# Reshaping a minibinder against a CAP domain protein

Let's begin with a histidine. It sat on a helix beside an exposed strand edge in our target, a CAP domain-containing protein from Sphaerotilaceae, and a 64-residue minibinder lay across it.

Target: MEEIMFKTHGRPSGFFGGALFWAALLLALSGGCGSAHAAASMSDLERKVLAQINQIRAQHGLSVLEPDPRLQRAAAHHSTDMAVSRCFQHDDCDGGRWSERIQAHYPRAQRIAENIAAGQDSAGAVVEGWMRSDVHRANILRPEWRGTGISLVSLPGSPYGHYWTQTFGTLPAPVPLPMPERMSRSSAR

Starting binder: RRFRFDGDDGYYEYEERSRRYREYDDDDDEEYEETESTVTLRDKDGNEFKFSARSLVRSPRSRR

Modelled complex:
Amino acid sequence: MEEIMFKTHGRPSGFFGGALFWAALLLALSGGCGSAHAAASMSDLERKVLAQINQIRAQHGLSVLEPDPRLQRAAAHHSTDMAVSRCFQHDDCDGGRWSERIQAHYPRAQRIAENIAAGQDSAGAVVEGWMRSDVHRANILRPEWRGTGISLVSLPGSPYGHYWTQTFGTLPAPVPLPMPERMSRSSAR
Amino acid sequence: RRFRFDGDDGYYEYEERSRRYREYDDDDDEEYEETESTVTLRDKDGNEFKFSARSLVRSPRSRR
């Protein structure tokens, strides 16, 4: 039930209310249904990172990134893994592929990306560090992103103390457009 | 390529390496391309900070 990500969006039994407050709540969520939910589960520091990144994107004429619960789960999984298993790498600490981790939560995206960091204990330090690197900055400024996930795990006694993961993904390719049928065999002249 | 970081007293070793890696999936006629970069910084007090970036694109096979 992978539309479960849209579960909030479309249908778990609980989302229809009909109460007037329900209608207002539904309207508040409909424009960013999964995004509002994911943002509500983010810590203050994670929200600050998202806000700073979206400010930078807006300054470059780019759309804001919306928190996506699937990308958020992929990020949280990895920040926890790095902290607990004491590694710093994109692949899982046991060797699993980073792309498979993200795609397990967020399938069929044409493009995914991940920025990670370790040691920084403030949103400004993380964002500034990522933006100083050409490759990390390119991930943040890629125009086609719409969704993101951001996770900080802090674990005293771990090698770096603080582990950050930001995941990015595009939506799956859209269904074919009707126009190809019109193309028609040229017969259209 | 090597970069200096802020902090004149500094250091910092900044090394960025890009790797491009392609894989072709015959079953769905798709091509995967991946890049990566890593950075390690050390301040003058010996604190270490790390960053790493990866991206992957999955596209239909195209011919040049």

That histidine was the target's H136. With the target's H90, it hydrogen-bonded to the backbone of the binder's fourth strand, which paired with the target between Q110 and A118.

Every structure and binding change here was predicted by computer, and none was measured. Each mutant was made from, and compared with, the best design so far: the template.

## 1. A53->Q

The binder's A53 nestled against the target's V135 and H136. Of template and mutant, the better predicted binder was the template. The mutant could not be placed reliably; glutamine probably needed more room than this spot offered.

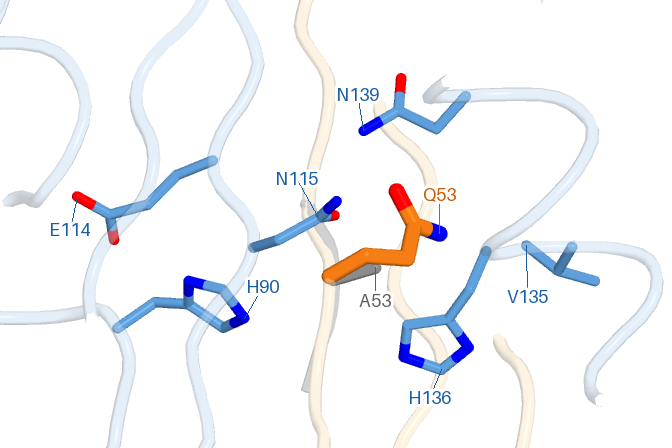
A53->Q near the target's H90, V135 and H136, with the old side chain gray, the new one orange and target residues blue. Only one of the repeated predictions is pictured each time, with dashes for its possible hydrogen bonds; the discussion ignores those that don't recur across predictions.

## 2. R58->K

The binder's R58 paired backbones with the target's Q110. With lysine, predicted binding roughly matched the template's. K58 held no lasting contact, suggesting that this end of the strand contributed little. The template stayed.

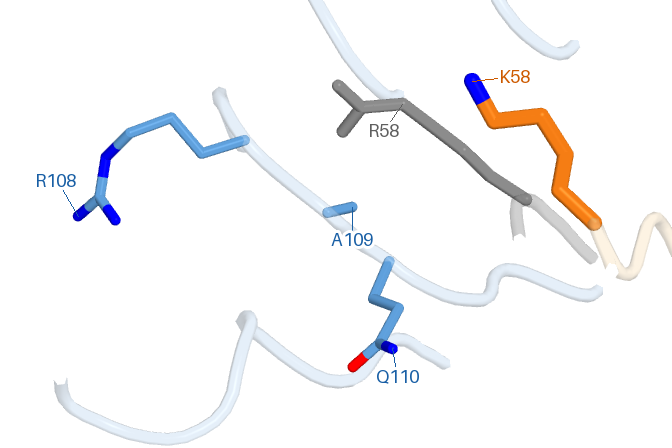
R58->K beside the target's R108, A109 and Q110.

## 3. V39->N + K50->M + A53->G

V39 grazed the target's S133 and H136, K50 lay against its F88 and Y160, and A53 met its V135 and H136. This combination deserves a look because it impaired predicted binding. No dependable pose emerged. Glycine may have loosened the strand, though any of the three could be responsible.

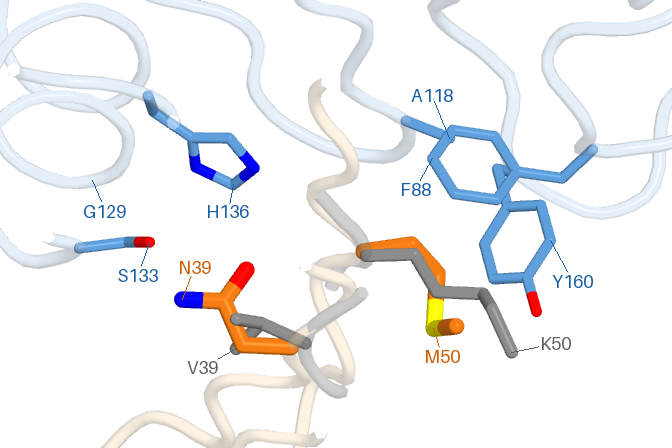
K50->M and V39->N with the target's F88, S133, H136 and Y160.

## 4. E48->K + R54->E

E48 hydrogen-bonded to the target's Y160, while R54 rested on its H90 and W98, near the like-charged R97. Between the two designs, the prediction favored the template. The mutant's placement was uncertain, and any relief of repulsion apparently did not offset the cost of reversing both charges.

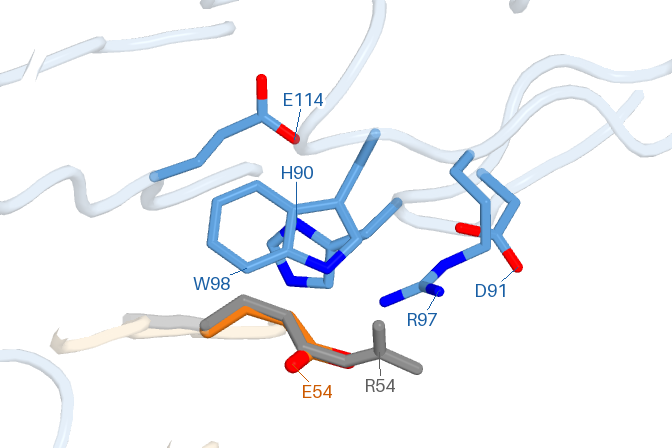
R54->E among the target's H90, D91, R97 and W98.

## 5. F49->V + R54->K + S55->G

F49 covered the target's G119 and Q120, R54 its H90 and W98, and S55 its A113. The mutant was predicted to underperform the template, and its pose was unresolved. All three side chains shrank, plausibly giving up packing even though the charge remained.

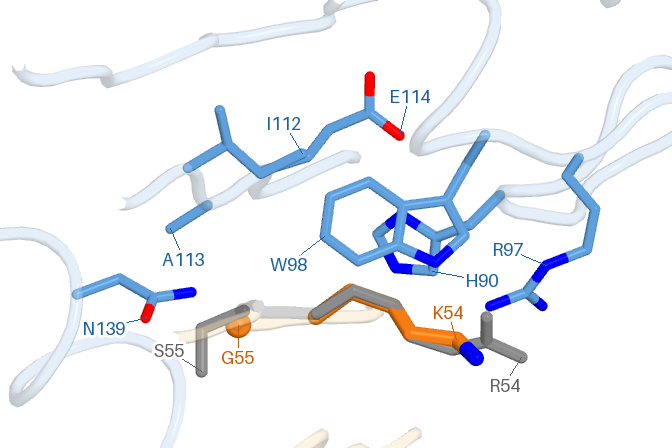
R54->K and S55->G near the target's H90, W98 and A113.

## 6. S52->F + L56->K

S52 fitted among the target's F88, H90 and I116, hydrogen-bonding to H90; L56 leaned on its W98 and I112. This pair is instructive because it sharply weakened predicted binding. No trustworthy pose remained. A ring may have crowded the serine's niche, and lysine brought charge to a greasy patch.

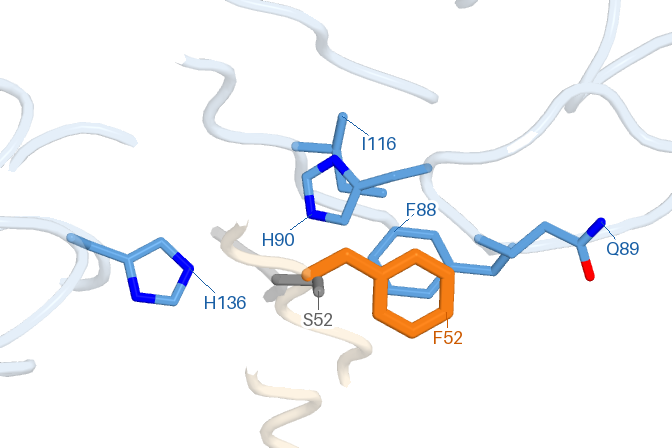
S52->F, overlaid on the earlier pose, with the target's F88, H90 and I116.

## 7. R17->T + S37->A + F51->L

R17 had no regular partner, S37 touched the target's V135, and F51 sat among its A117, Q120, G129, W130 and H136. Here the better predicted binder was the mutant, which became the template. T17 remained free, A37 kept V135, and L51 kept all but Q120. Leucine may have fitted more comfortably, and alanine suited a nonpolar neighbor, but neither was tested alone.

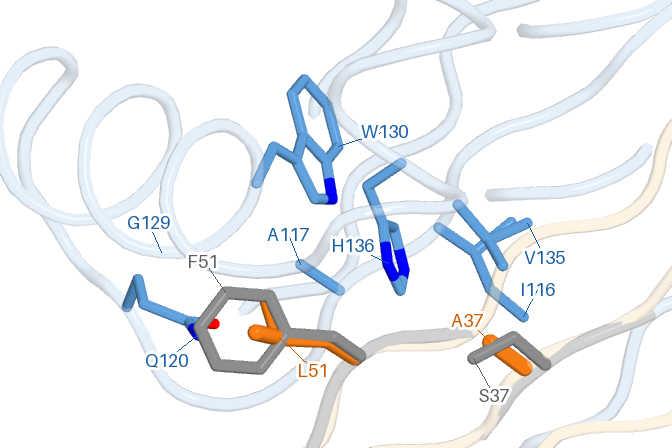
F51->L and S37->A with the target's A117, W130, V135 and H136.

## 8. E23->Y

E23, on the binder's second strand, made no steady contact. The tyrosine mutant was predicted to outbind the template and replaced it. Y23 only brushed the target's R97, and the binder's R54 came near that same like charge, so the contacts did not explain the gain.

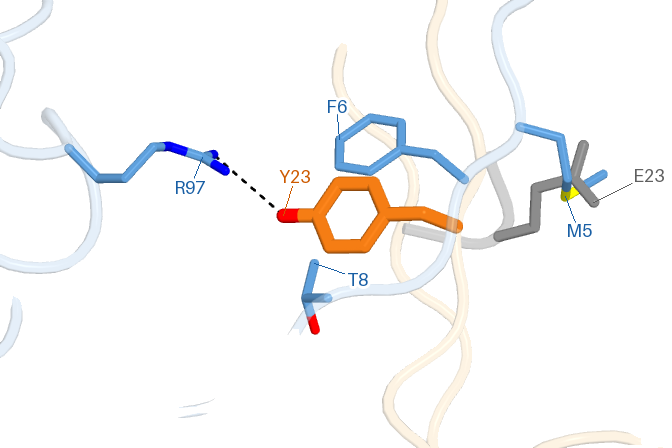
E23->Y with the target's M5, F6, T8 and R97.

## 9. D6->L + S18->H

D6 skimmed the target's R132, and S18 had no settled partner. These changes merit attention because they reduced predicted binding. H18 reached the target's V135, but L6 touched nothing consistently, and the binder's E16 slipped off the target's S133. The new contact apparently did not repay the losses.

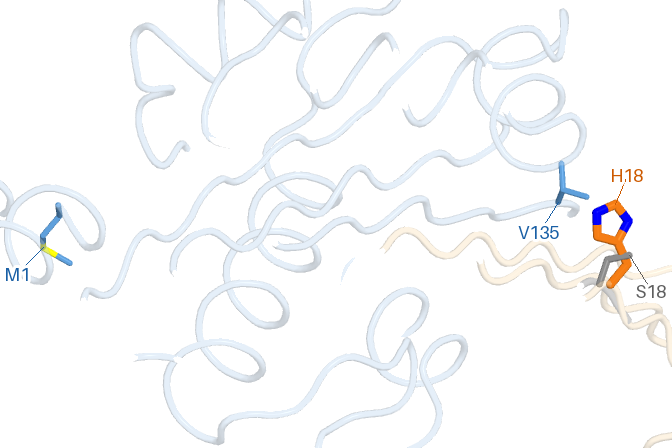
S18->H near the target's M1 and V135.

## 10. Y21->T + L51->I + L56->V

Y21 had no stable contact, L51 adjoined the target's W130 and H136, and L56 its W98 and I112. Of the two designs, the template was by far the better predicted binder. T21 stayed free and I51 and V56 kept their partners, while the binder's E16 lost the target's S133. Side chains branching next to the backbone may have fitted less well, though the contacts hardly explained so large a drop.

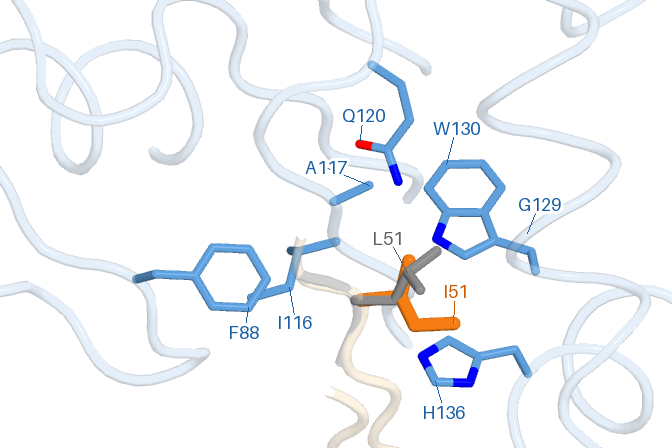
L51->I among the target's A117, G129, W130 and H136.

## 11. F3->Y + K50->L

F3 had no lasting contact; K50 lay on the target's F88 and Y160 and paired backbones with its A118. The mutant was predicted to outbind the template and took its place. L50 kept those partners, plausibly suiting the aromatic rings better than a charged side chain. Y3 grazed the target's R132, which the binder's Y14 now met too. Elsewhere, the binder's R22 and Y24 engaged the target's F6 and K7, along its N-terminal strand. Either change could have contributed.

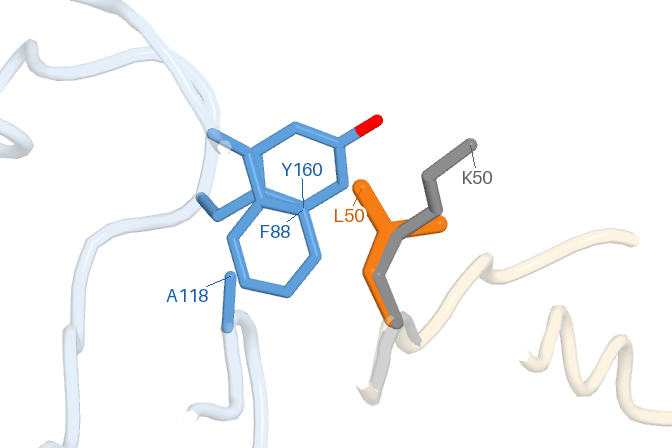
K50->L with the target's F88, A118 and Y160.

## 12. D8->P + T35->V + V57->K

D8 sat in a loop without a partner, T35 touched the target's V135, and V57 its R111. This trio is worth examining because it greatly impaired predicted binding. The pose became unreliable. Lysine beside arginine may have caused repulsion, and proline may have strained the loop.

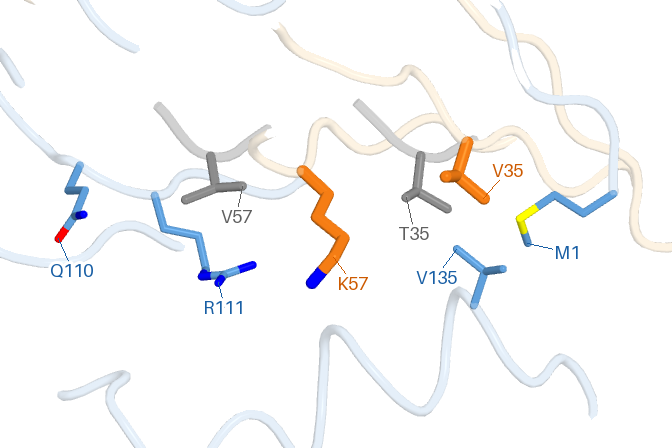
V57->K and T35->V, overlaid on the earlier pose, with the target's R111 and V135.

## 13. R54->Y

R54 lay against the target's H90 and W98, its backbone bonding to E114 and N139. Here the template was much the better predicted binder, and the mutant had no convincing pose. This single change suggested that arginine's long, flexible side chain and flat charged tip fitted where a rigid ring could not.

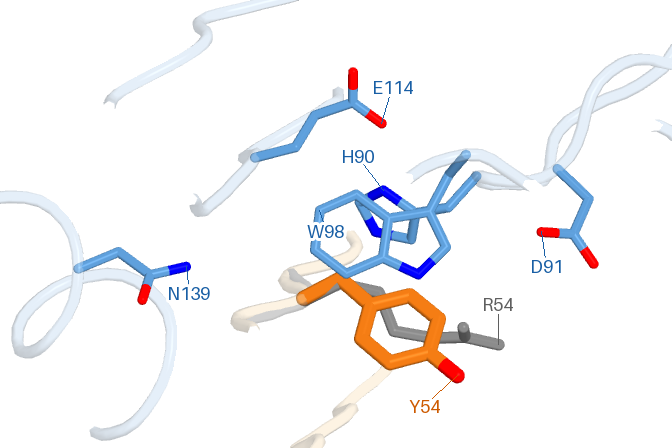
R54->Y among the target's H90, W98, E114 and N139.

## 14. D6->E + Y21->R + V57->K

D6 now had no steady partner, Y21 had settled on the target's I4, and V57 touched its R111. The mutant was predicted to fall far short of the template. E6 stayed free, R21 lost I4, and K57 placed its charge beside R111. The binder's R19 and R20 also released the target's M1 and E2. Repulsion and a fraying strand pair were both plausible causes.

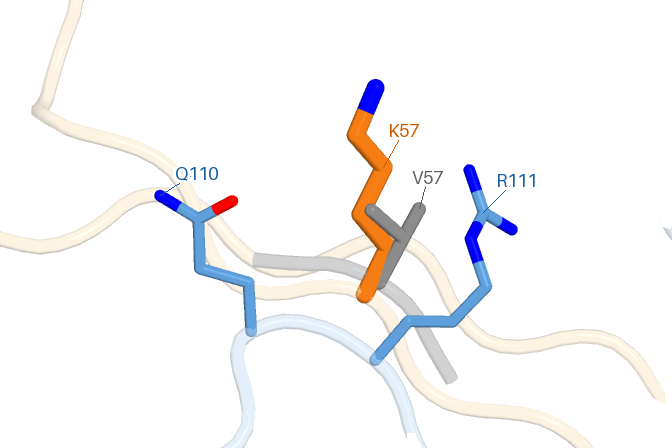
V57->K beside the target's Q110 and R111.

## 15. R19->V

R19 formed a salt bridge with the target's E2. Valine here is informative because it weakened predicted binding. The bridge vanished, as did the links from the binder's D25 and D27 to the target's R11 and G10. The charge pair probably helped hold the whole N-terminal segment in place.

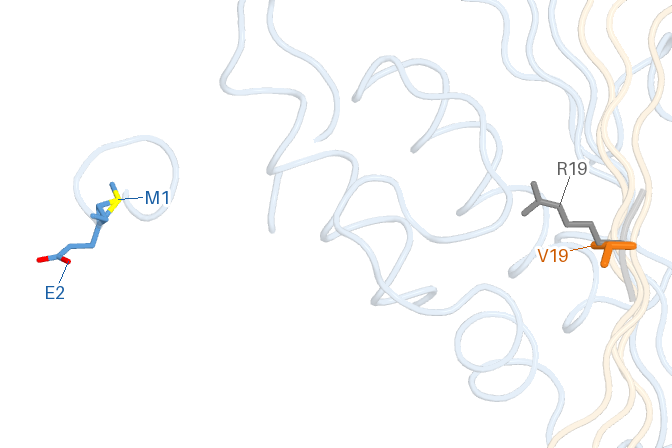
R19->V near the target's M1 and E2.

## 16. Y21->K + E48->T + L50->K

Y21 rested on the target's I4, E48 hydrogen-bonded to its Y160, and L50 covered F88 and Y160. Between template and mutant, the prediction strongly favored the template. The pose shifted: K21 lost I4, T48 lost its hydrogen bond, and the binder's R19 and R20 left the target's N terminus. K50 kept its partners, so the other losses may have mattered more.

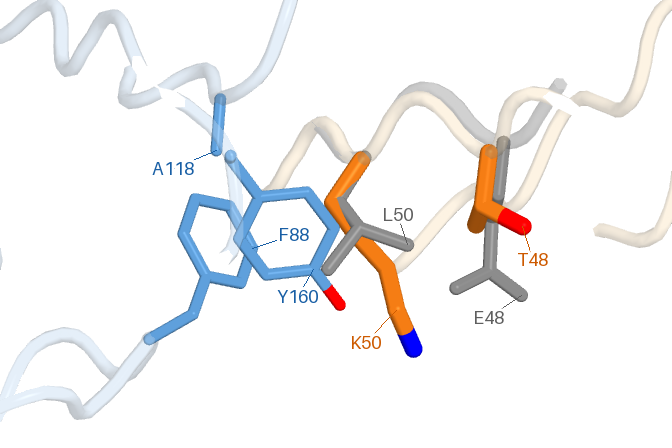
L50->K and E48->T with the target's F88, A118 and Y160.

## 17. Y21->F + Y23->L + S52->T

Y21 touched the target's I4, Y23 now lay on its F6 and T8, and S52 hydrogen-bonded to its H90. The mutant was predicted to underperform the template badly and could not be positioned with confidence. Even threonine's extra methyl may have crowded position 52, although both tyrosines were also gone.

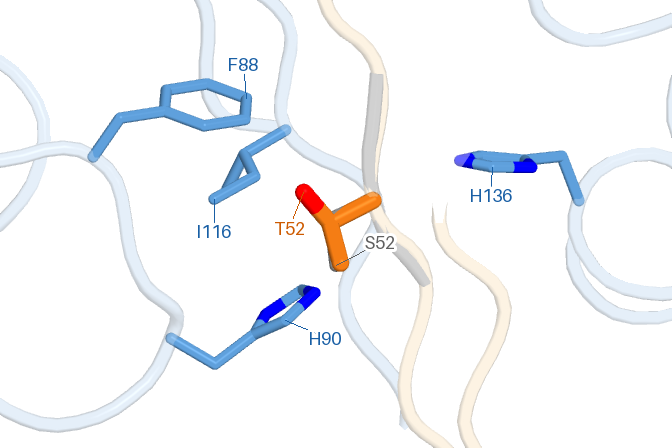
S52->T among the target's F88, H90, I116 and H136.

## What the predictions favored

The best design was mutant 11, carrying F3->Y + R17->T + E23->Y + S37->A + K50->L + F51->L. Its interface was confidently modelled, and its predicted binding was far better than the starting binder's.

Final binder: RRYRFDGDDGYYEYEETSRRYRYYDDDDDEEYEETEATVTLRDKDGNEFLLSARSLVRSPRSRR

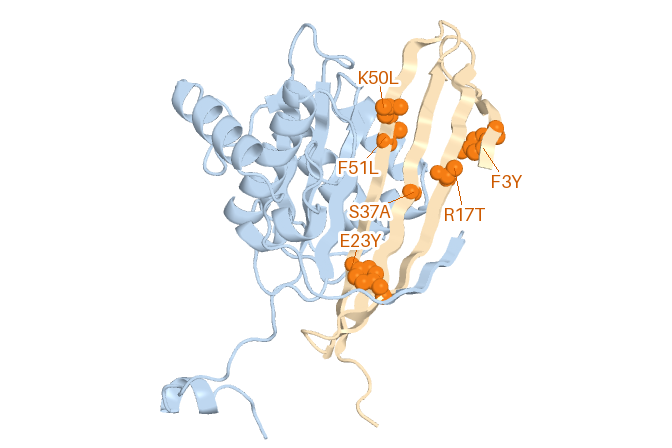
The final complex, with the target pale blue, the binder pale orange and side chains differing from the start as orange spheres.

So what did this target want? The predictions favored a binder that paired with two of its strands. Along the main one, they favored binder leucines at 50, 51 and 56, against the target's F88, W130 and W98 respectively. Small S52 and A53 fitted beside the target's histidines, R54 lay on its H90 and W98, E48 bonded to its Y160, and neutral V57 faced its R111. Position 58 tolerated lysine.

Along the target's N-terminal strand, they favored the binder's R19 opposite E2 and tyrosines at 21 and 23 against I4 and F6, with binder aspartates reaching K7 and R11.

The clearest things to avoid were glutamine at 53, tyrosine at 54 and valine at 19, each tested alone. Bulk at 52, positive charge at 57 and replacing Y21 also accompanied weaker predicted binding, though always alongside other changes.